# Side chain by side chain: a minibinder for a response regulator

The target is a response regulator, possibly just one domain of it: MKTTMQQQDIALKVMIIDDDEFQIEFVSELLSELGIDQIISASGGQSGLNIFDKTQKKPDLLICDIQMPDIDGFEFMRALGERNYQGGVILMSGQGAKVLYTASLVAQLSRQNFLGTIEKPMQKTDLEKAIAQLLNP

The starting design is an 80-residue minibinder: QKKFSKEELIEAIKEELKEALKEFEESYKKGEFNPDGIKEIVKKNFEQVKKKIYDELGTDDEEEIRDIIIEALREFAYEN

The site centres on a helical stretch of the target from Ala97 to Leu109, largely nonpolar and including Tyr101, Leu105 and Val106. Beside it, the target's Phe74 sits among the charged Asp72, Glu75 and Arg78. The binder's third helix spans both patches, while its first two helices touch the nonpolar stretch.

All structures and outcomes here are computed by a model, and none has been tested experimentally. Each step makes one or more substitutions in the incumbent, the best design so far.

## Step 1: Y28M, P35G, V42T and R66L

Following these substitutions, the predicted complex is about equally stable. Met28 loses the tyrosine's contact with target Ala97, and position 35 still has no steady partner. Thr42 adds a hydrogen bond to target Gln108. Leu66 gives up a hydrogen bond to the backbone of target Leu109, but ends a like-charge encounter with target Arg111. The pose shifts, and gains and losses may cancel. The starting design stays.

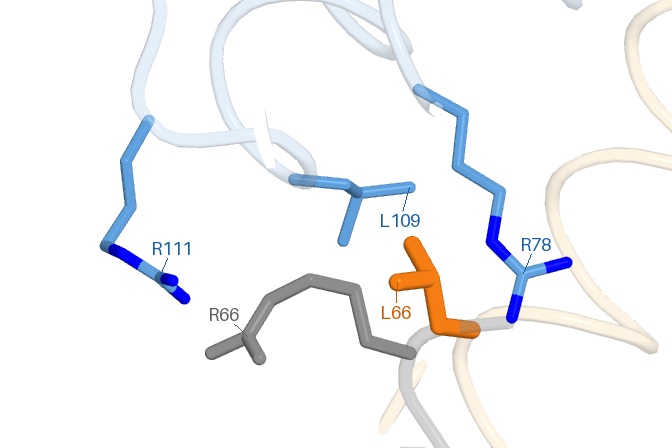
R66L near target Arg78, Leu109 and Arg111, with the old side chain gray, the new one orange and target residues blue. Here and below, any dashes link polar atoms that lie close in one sampled model; the text counts only contacts that most of the models share.

## Step 2: E79Y

Against the incumbent, E79Y computes as flat for binding. Glu79, in the binder's tail, makes a backbone hydrogen bond to target Lys98, whereas Tyr79 finds no lasting contact. The pose shifts and the binder's first helix gains some packing, perhaps in compensation. The substitution is dropped.

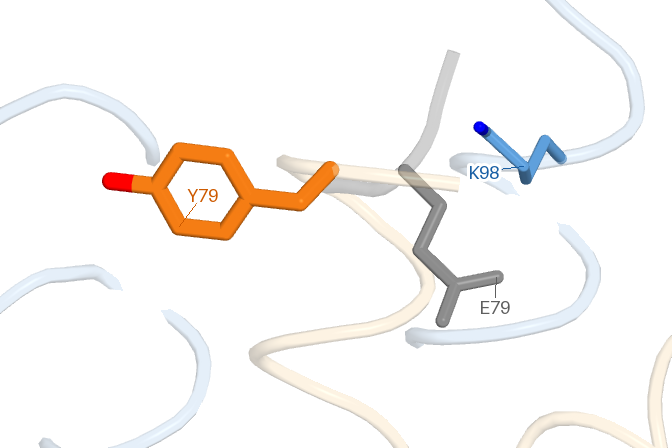
E79Y beside target Lys98.

## Step 3: L21F and P35F

For this variant, predicted affinity rises. In the first helix, Leu21 only grazes target Tyr101, but Phe21 lies against Ala97, Lys98 and Tyr101. In the second, Phe35 replaces an unengaged proline and reaches target Leu115, Gly116, Ile118 and Ala130. Both rings plausibly bury more nonpolar surface, though their shares of the gain cannot be separated. Both carry forward.

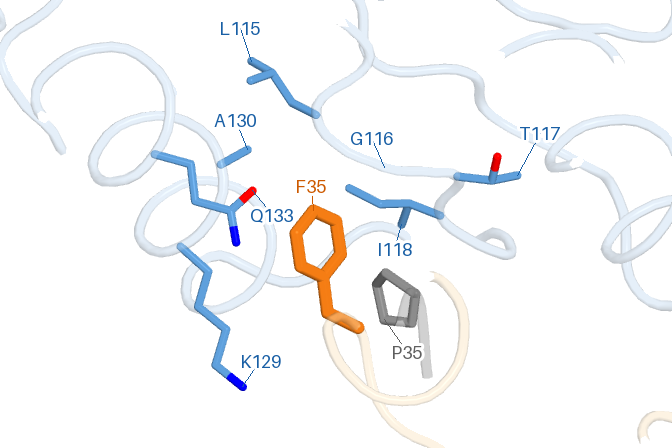
P35F near target Leu115, Gly116, Ile118 and Ala130, with the old binder laid onto the new pose.

## Step 4: F46Y and I70F

These changes seem to help predicted binding. Tyr46, in the second helix, keeps target Leu109 and trades Leu105 for the polar Gln108. In the third helix, Ile70 touches target Val106 and Leu109; Phe70 retains them and extends to Phe74, Glu75 and Arg78. A broad ring may suit this junction of the two patches, since charged side chains also offer carbon stems to lean on. The pair joins the incumbent.

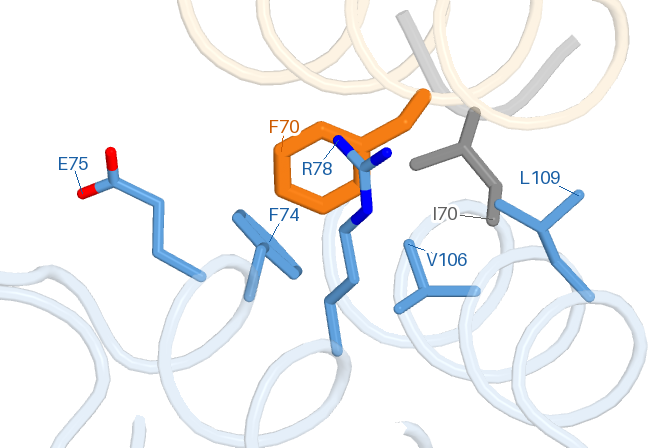
I70F among target Phe74, Glu75, Arg78, Val106 and Leu109.

## Step 5: F24H, Y28K, F70I and E79M

Following these substitutions, the modelled complex is much less stable. In the first helix, His24 keeps target Tyr101 but loses Ala97 and Leu100, and Lys28 abandons the tyrosine's contacts with target Gly96, Ala97 and Leu100. Ile70 retreats to target Val106 and Leu109, while Met79 preserves its backbone hydrogen bond. Lost aromatic packing is the likely cause, though no single position can be blamed. The incumbent stands.

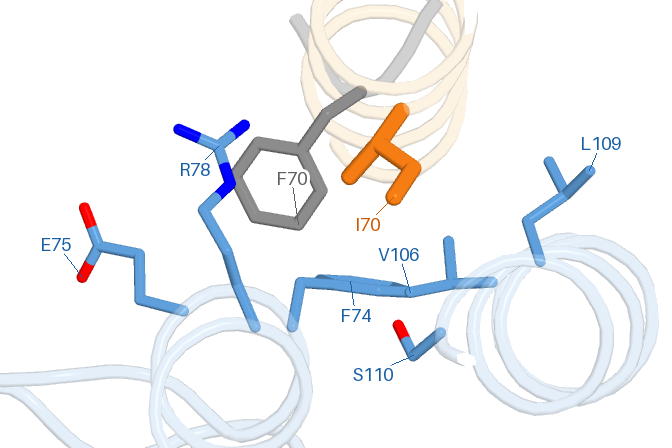
F70I near target Phe74, Glu75, Arg78, Val106 and Leu109.

## Step 6: R74K

R74K computes as positive for binding. The binder's Arg74, in the third helix, forms a salt bridge with target Asp72. Lys74 bridges to both Asp72 and Glu75, although it loses contact with the target's Phe74. Its compact charged tip may fit between these acids better than arginine's wide one. This substitution acts alone, so it earns the credit and is kept.

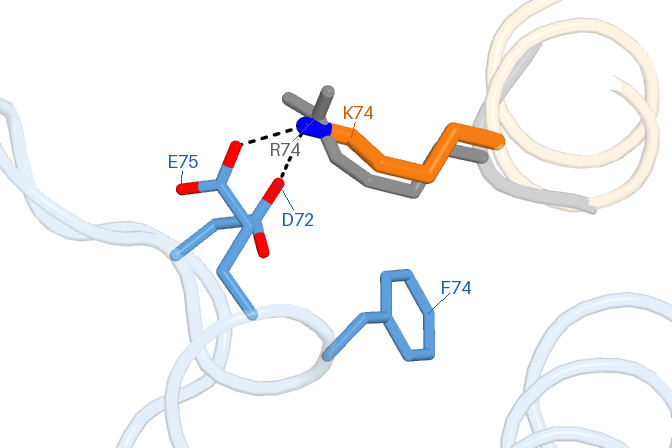
R74K with target Asp72, Phe74 and Glu75.

## Step 7: F21D

For the F21D variant, predicted affinity falls sharply. Asp21 still touches target Lys98 and Tyr101 but no longer reaches Ala97, and it forms no salt bridge with the lysine. A short, charged side chain probably covers this surface poorly and is costly to shield from water. Phe21 stays.

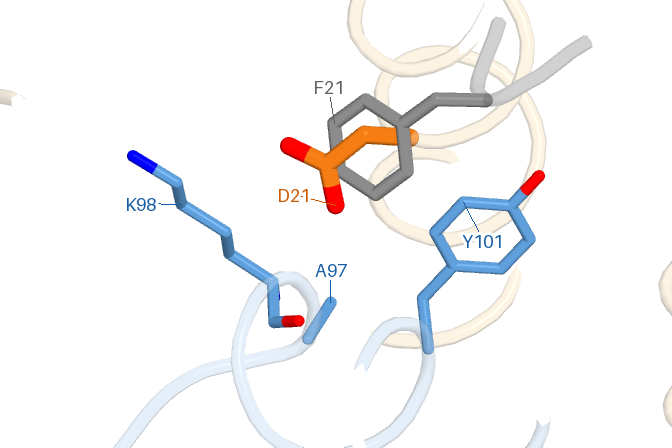
F21D near target Ala97, Lys98 and Tyr101.

## Step 8: F21I

The F21I change seems to hurt modelled binding badly. Ile21 likewise keeps target Lys98 and Tyr101 and loses Ala97, and the binder's Leu73 parts from target Val106. Because isoleucine is nonpolar, greasiness alone is evidently not enough: the ring's reach and flat shape appear to matter. The incumbent is unchanged.

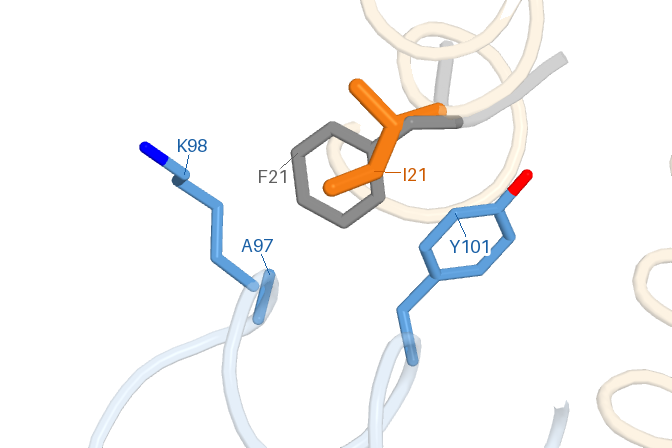
F21I near target Ala97, Lys98 and Tyr101.

## Step 9: I38S and K74D

Following these substitutions, the predicted complex is far less stable. In the second helix, Ser38 swaps a faint contact with target Ser104 for a hydrogen bond to target Thr117. Asp74 touches the target's Phe74 but forfeits the salt bridges to target Asp72 and Glu75. Placing an acid near those acids is the likelier culprit, though the serine may contribute. Neither is kept.

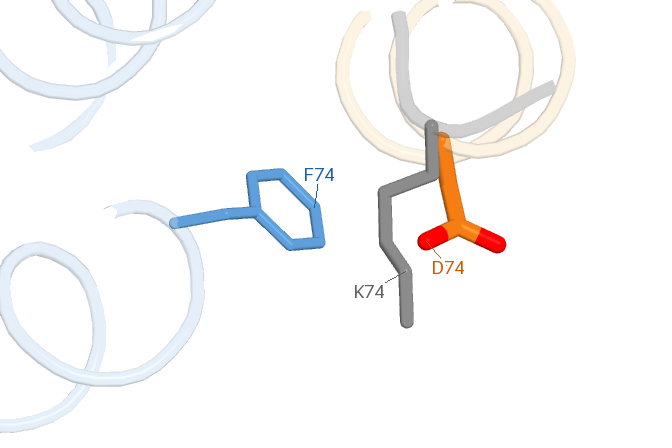
K74D beside target Phe74, with the old binder laid onto the new pose.

## Step 10: F21Y and F24L

This pair computes as strongly negative for binding. Tyr21 keeps the phenylalanine's partners and adds a hydrogen bond to the backbone of target Lys98. Leu24 holds only target Tyr101, losing Ala97 and Leu100. The contacts point toward position 24, but a cost from the new hydroxyl cannot be excluded. Both phenylalanines stay.

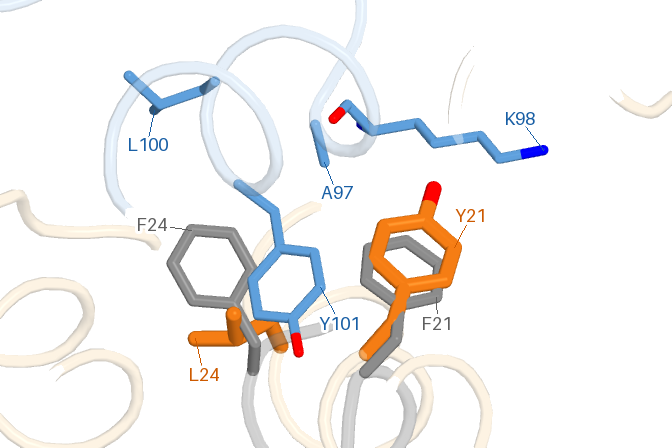
F21Y and F24L against target Ala97, Lys98, Leu100 and Tyr101.

## Step 11: Y28R and L73I

For this variant, predicted affinity stays about level. Arg28 keeps target Ala97 while losing Gly96 and Leu100. In the third helix, Ile73 retains target Leu105 and Val106 and adds Thr102, as suits a similar nonpolar side chain. Either both substitutions are tolerated or their effects offset, and neither is adopted.

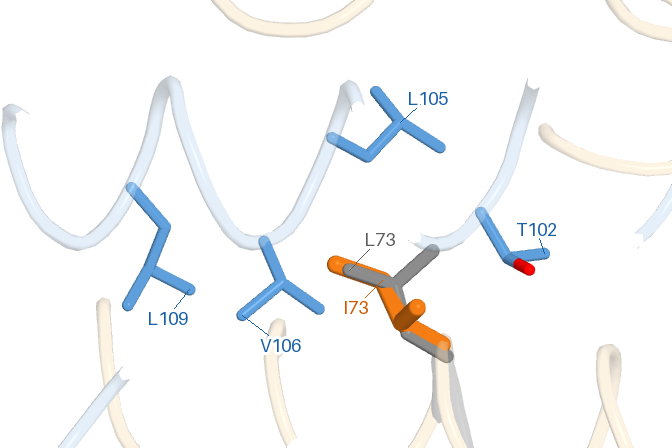
L73I near target Thr102, Leu105, Val106 and Leu109.

## Step 12: A20F and F70M

These changes seem to hurt predicted binding. Phe20, in the first helix, only brushes target Tyr101, just as alanine does, so its bulk adds little contact. Met70 keeps the target's Phe74 and Val106 and picks up Leu109, but leaves Glu75 and Arg78. A flexible chain may fill this space less well than a ring, though Phe20 could share the blame. The incumbent holds.

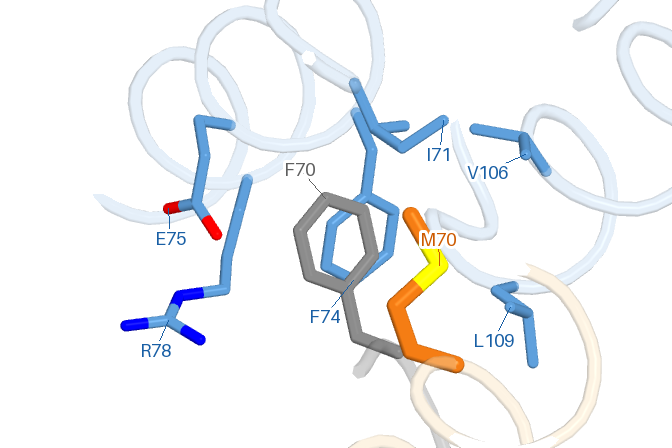
F70M among target Phe74, Glu75, Arg78, Val106 and Leu109.

## Step 13: F24A and Y28R

Following these substitutions, the modelled complex is much less stable. Ala24 loses its hold on target Ala97, Leu100 and Tyr101, and Arg28 scarcely reaches Ala97. Since Y28R is part of the level result in step 11, removing Phe24 is the likelier cause. Both substitutions are discarded.

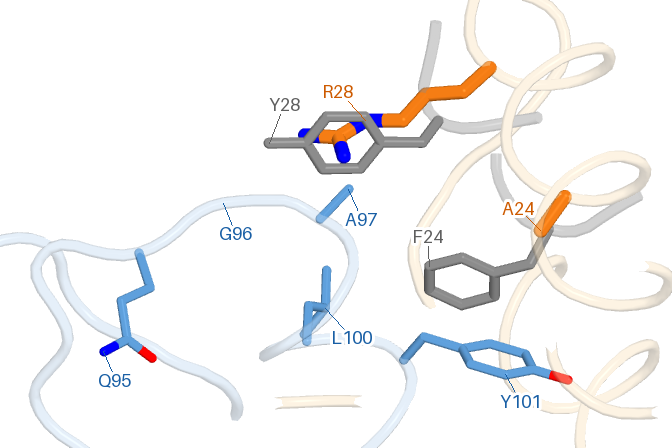
F24A and Y28R near target Gly96, Ala97, Leu100 and Tyr101.

## Step 14: A20K and I38Y

This pair computes as positive for binding. Lys20 stays at the margin of target Tyr101, like the alanine before it. Ile38 only skims target Ser104, whereas Tyr38 rests against both Ser104 and Leu100. The ring's longer reach is the more visible explanation, although it is not tested alone. Both carry forward.

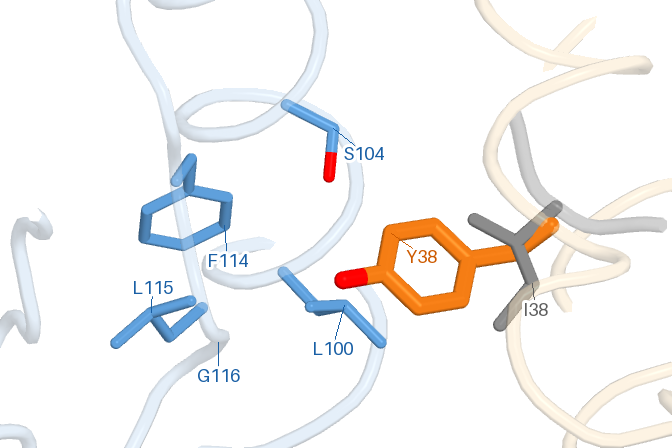
I38Y near target Leu100, Ser104 and Phe114.

## Step 15: L17M

For the L17M variant, predicted affinity falls. Leu17, in the first helix, lightly touches target Tyr101 and Leu105; Met17 grazes only Tyr101. The binder's Tyr46 also loses target Leu105, and its Leu73 loses target Thr102. Leucine may help position these other side chains, since its own slight contacts explain little. Leu17 stays.

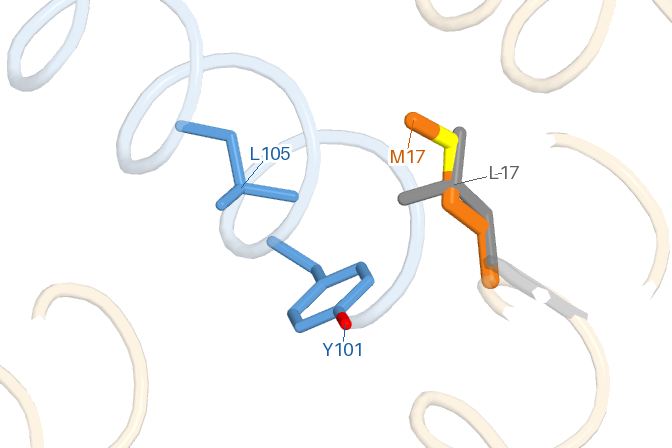
L17M near target Tyr101 and Leu105.

## Step 16: D36K and N45H

These second-helix changes seem to do little for predicted binding. Position 36 has no steady target contact with either charge. His45 preserves the asparagine's hydrogen bond to target Tyr101 and also leans on it, apparently a comparable way to serve the same partner. The incumbent remains.

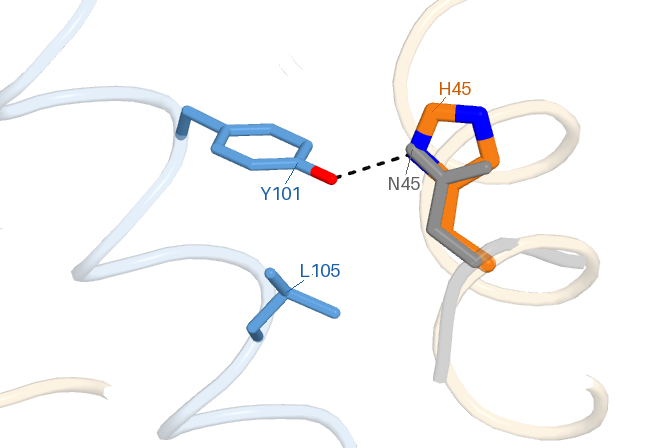
N45H near target Tyr101 and Leu105.

## Step 17: D36K, K39Q, V42A and R66K

Following these substitutions, the predicted complex is more stable. Lys36 again has no steady partner. Gln39 replaces a faint contact with target Phe114 by a hydrogen bond to target Ser104. Ala42 keeps target Ser104 but releases Leu105, and Lys66 touches target Leu109 as the arginine does. The binder's Phe35 gains target Phe114, Leu115 and Gly116, while Tyr38 loses target Ser104. A smaller residue at 42 may let the second helix settle differently, but the credit belongs to the group. All four are kept.

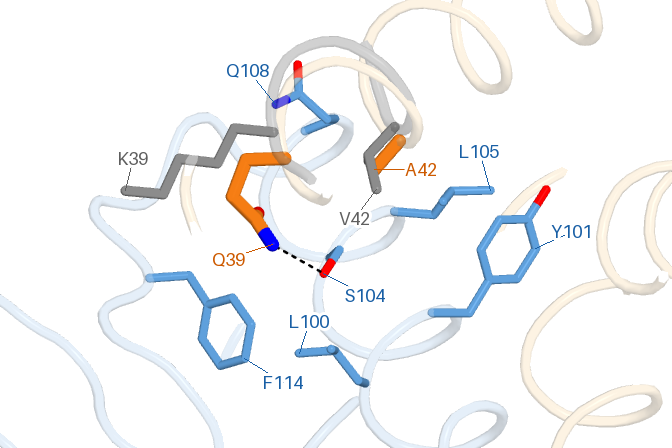
V42A and K39Q near target Ser104, Leu105 and Phe114.

## Step 18: Y46N and L73N

This pair computes as negative for binding. Asn46 hydrogen-bonds to target Gln108 and the backbone of Leu105, but the bond from binder Gln39 to target Ser104 disappears. Asn73 touches the same target Thr102, Leu105 and Val106 as leucine. An amide against this mostly nonpolar surface probably sheds water with little in return, though losing the ring at 46 may also matter. Neither is adopted.

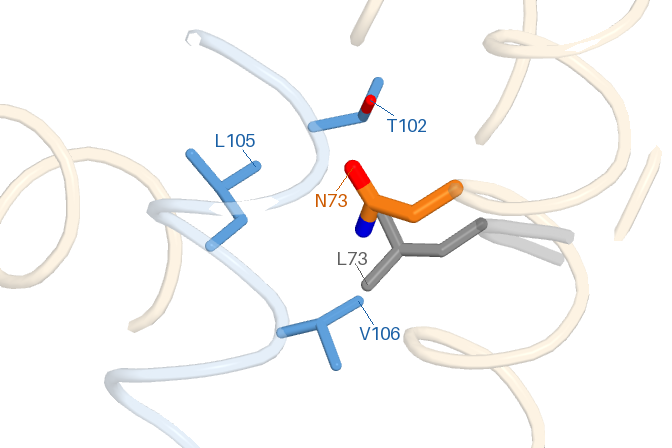
L73N against target Thr102, Leu105 and Val106.

## The resulting design

The best design comes from step 17: QKKFSKEELIEAIKEELKEKFKEFEESYKKGEFNFKGYQEIAKKNYEQVKKKIYDELGTDDEEEIKDIIFEALKEFAYEN

It carries A20K, L21F, P35F, D36K, I38Y, K39Q, V42A, F46Y, R66K, I70F and R74K. Its predicted binding is far better than the starting design's, and its interface is modelled with confidence.

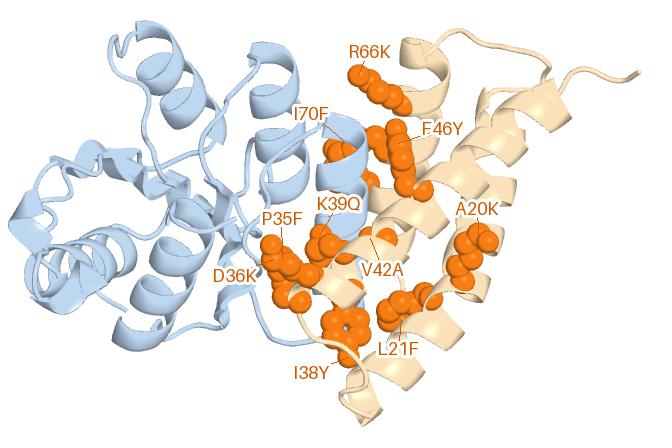
The final complex, with the target pale blue, the binder pale orange and side chains that differ from the start as orange spheres.

## What this target wants

The predictions favor aromatic rings over the target's Ala97, Lys98, Leu100 and Tyr101, supplied by binder Phe21 and Phe24. Aspartate and isoleucine at 21 each carry a large predicted cost, as does every variant that replaces Phe24, though always alongside other substitutions. Nearby Tyr28 seems more negotiable.

Along the third helix, they favor a ring at 70 spanning target Phe74, Arg78 and Val106, a nonpolar residue at 73 against target Leu105 and Val106, and lysine at 74 between target Asp72 and Glu75. On the second helix, Phe35, Tyr38, Gln39, Ala42 and Tyr46 all arrive in favored combinations, so their individual worth is less certain.

The models argue against an acid at 74, an amide at 73 together with one at 46, and methionine in place of Leu17. Above all, they discourage giving up broad packing: a new hydrogen bond does not rescue the variants in steps 10 and 18, each of which loses a ring.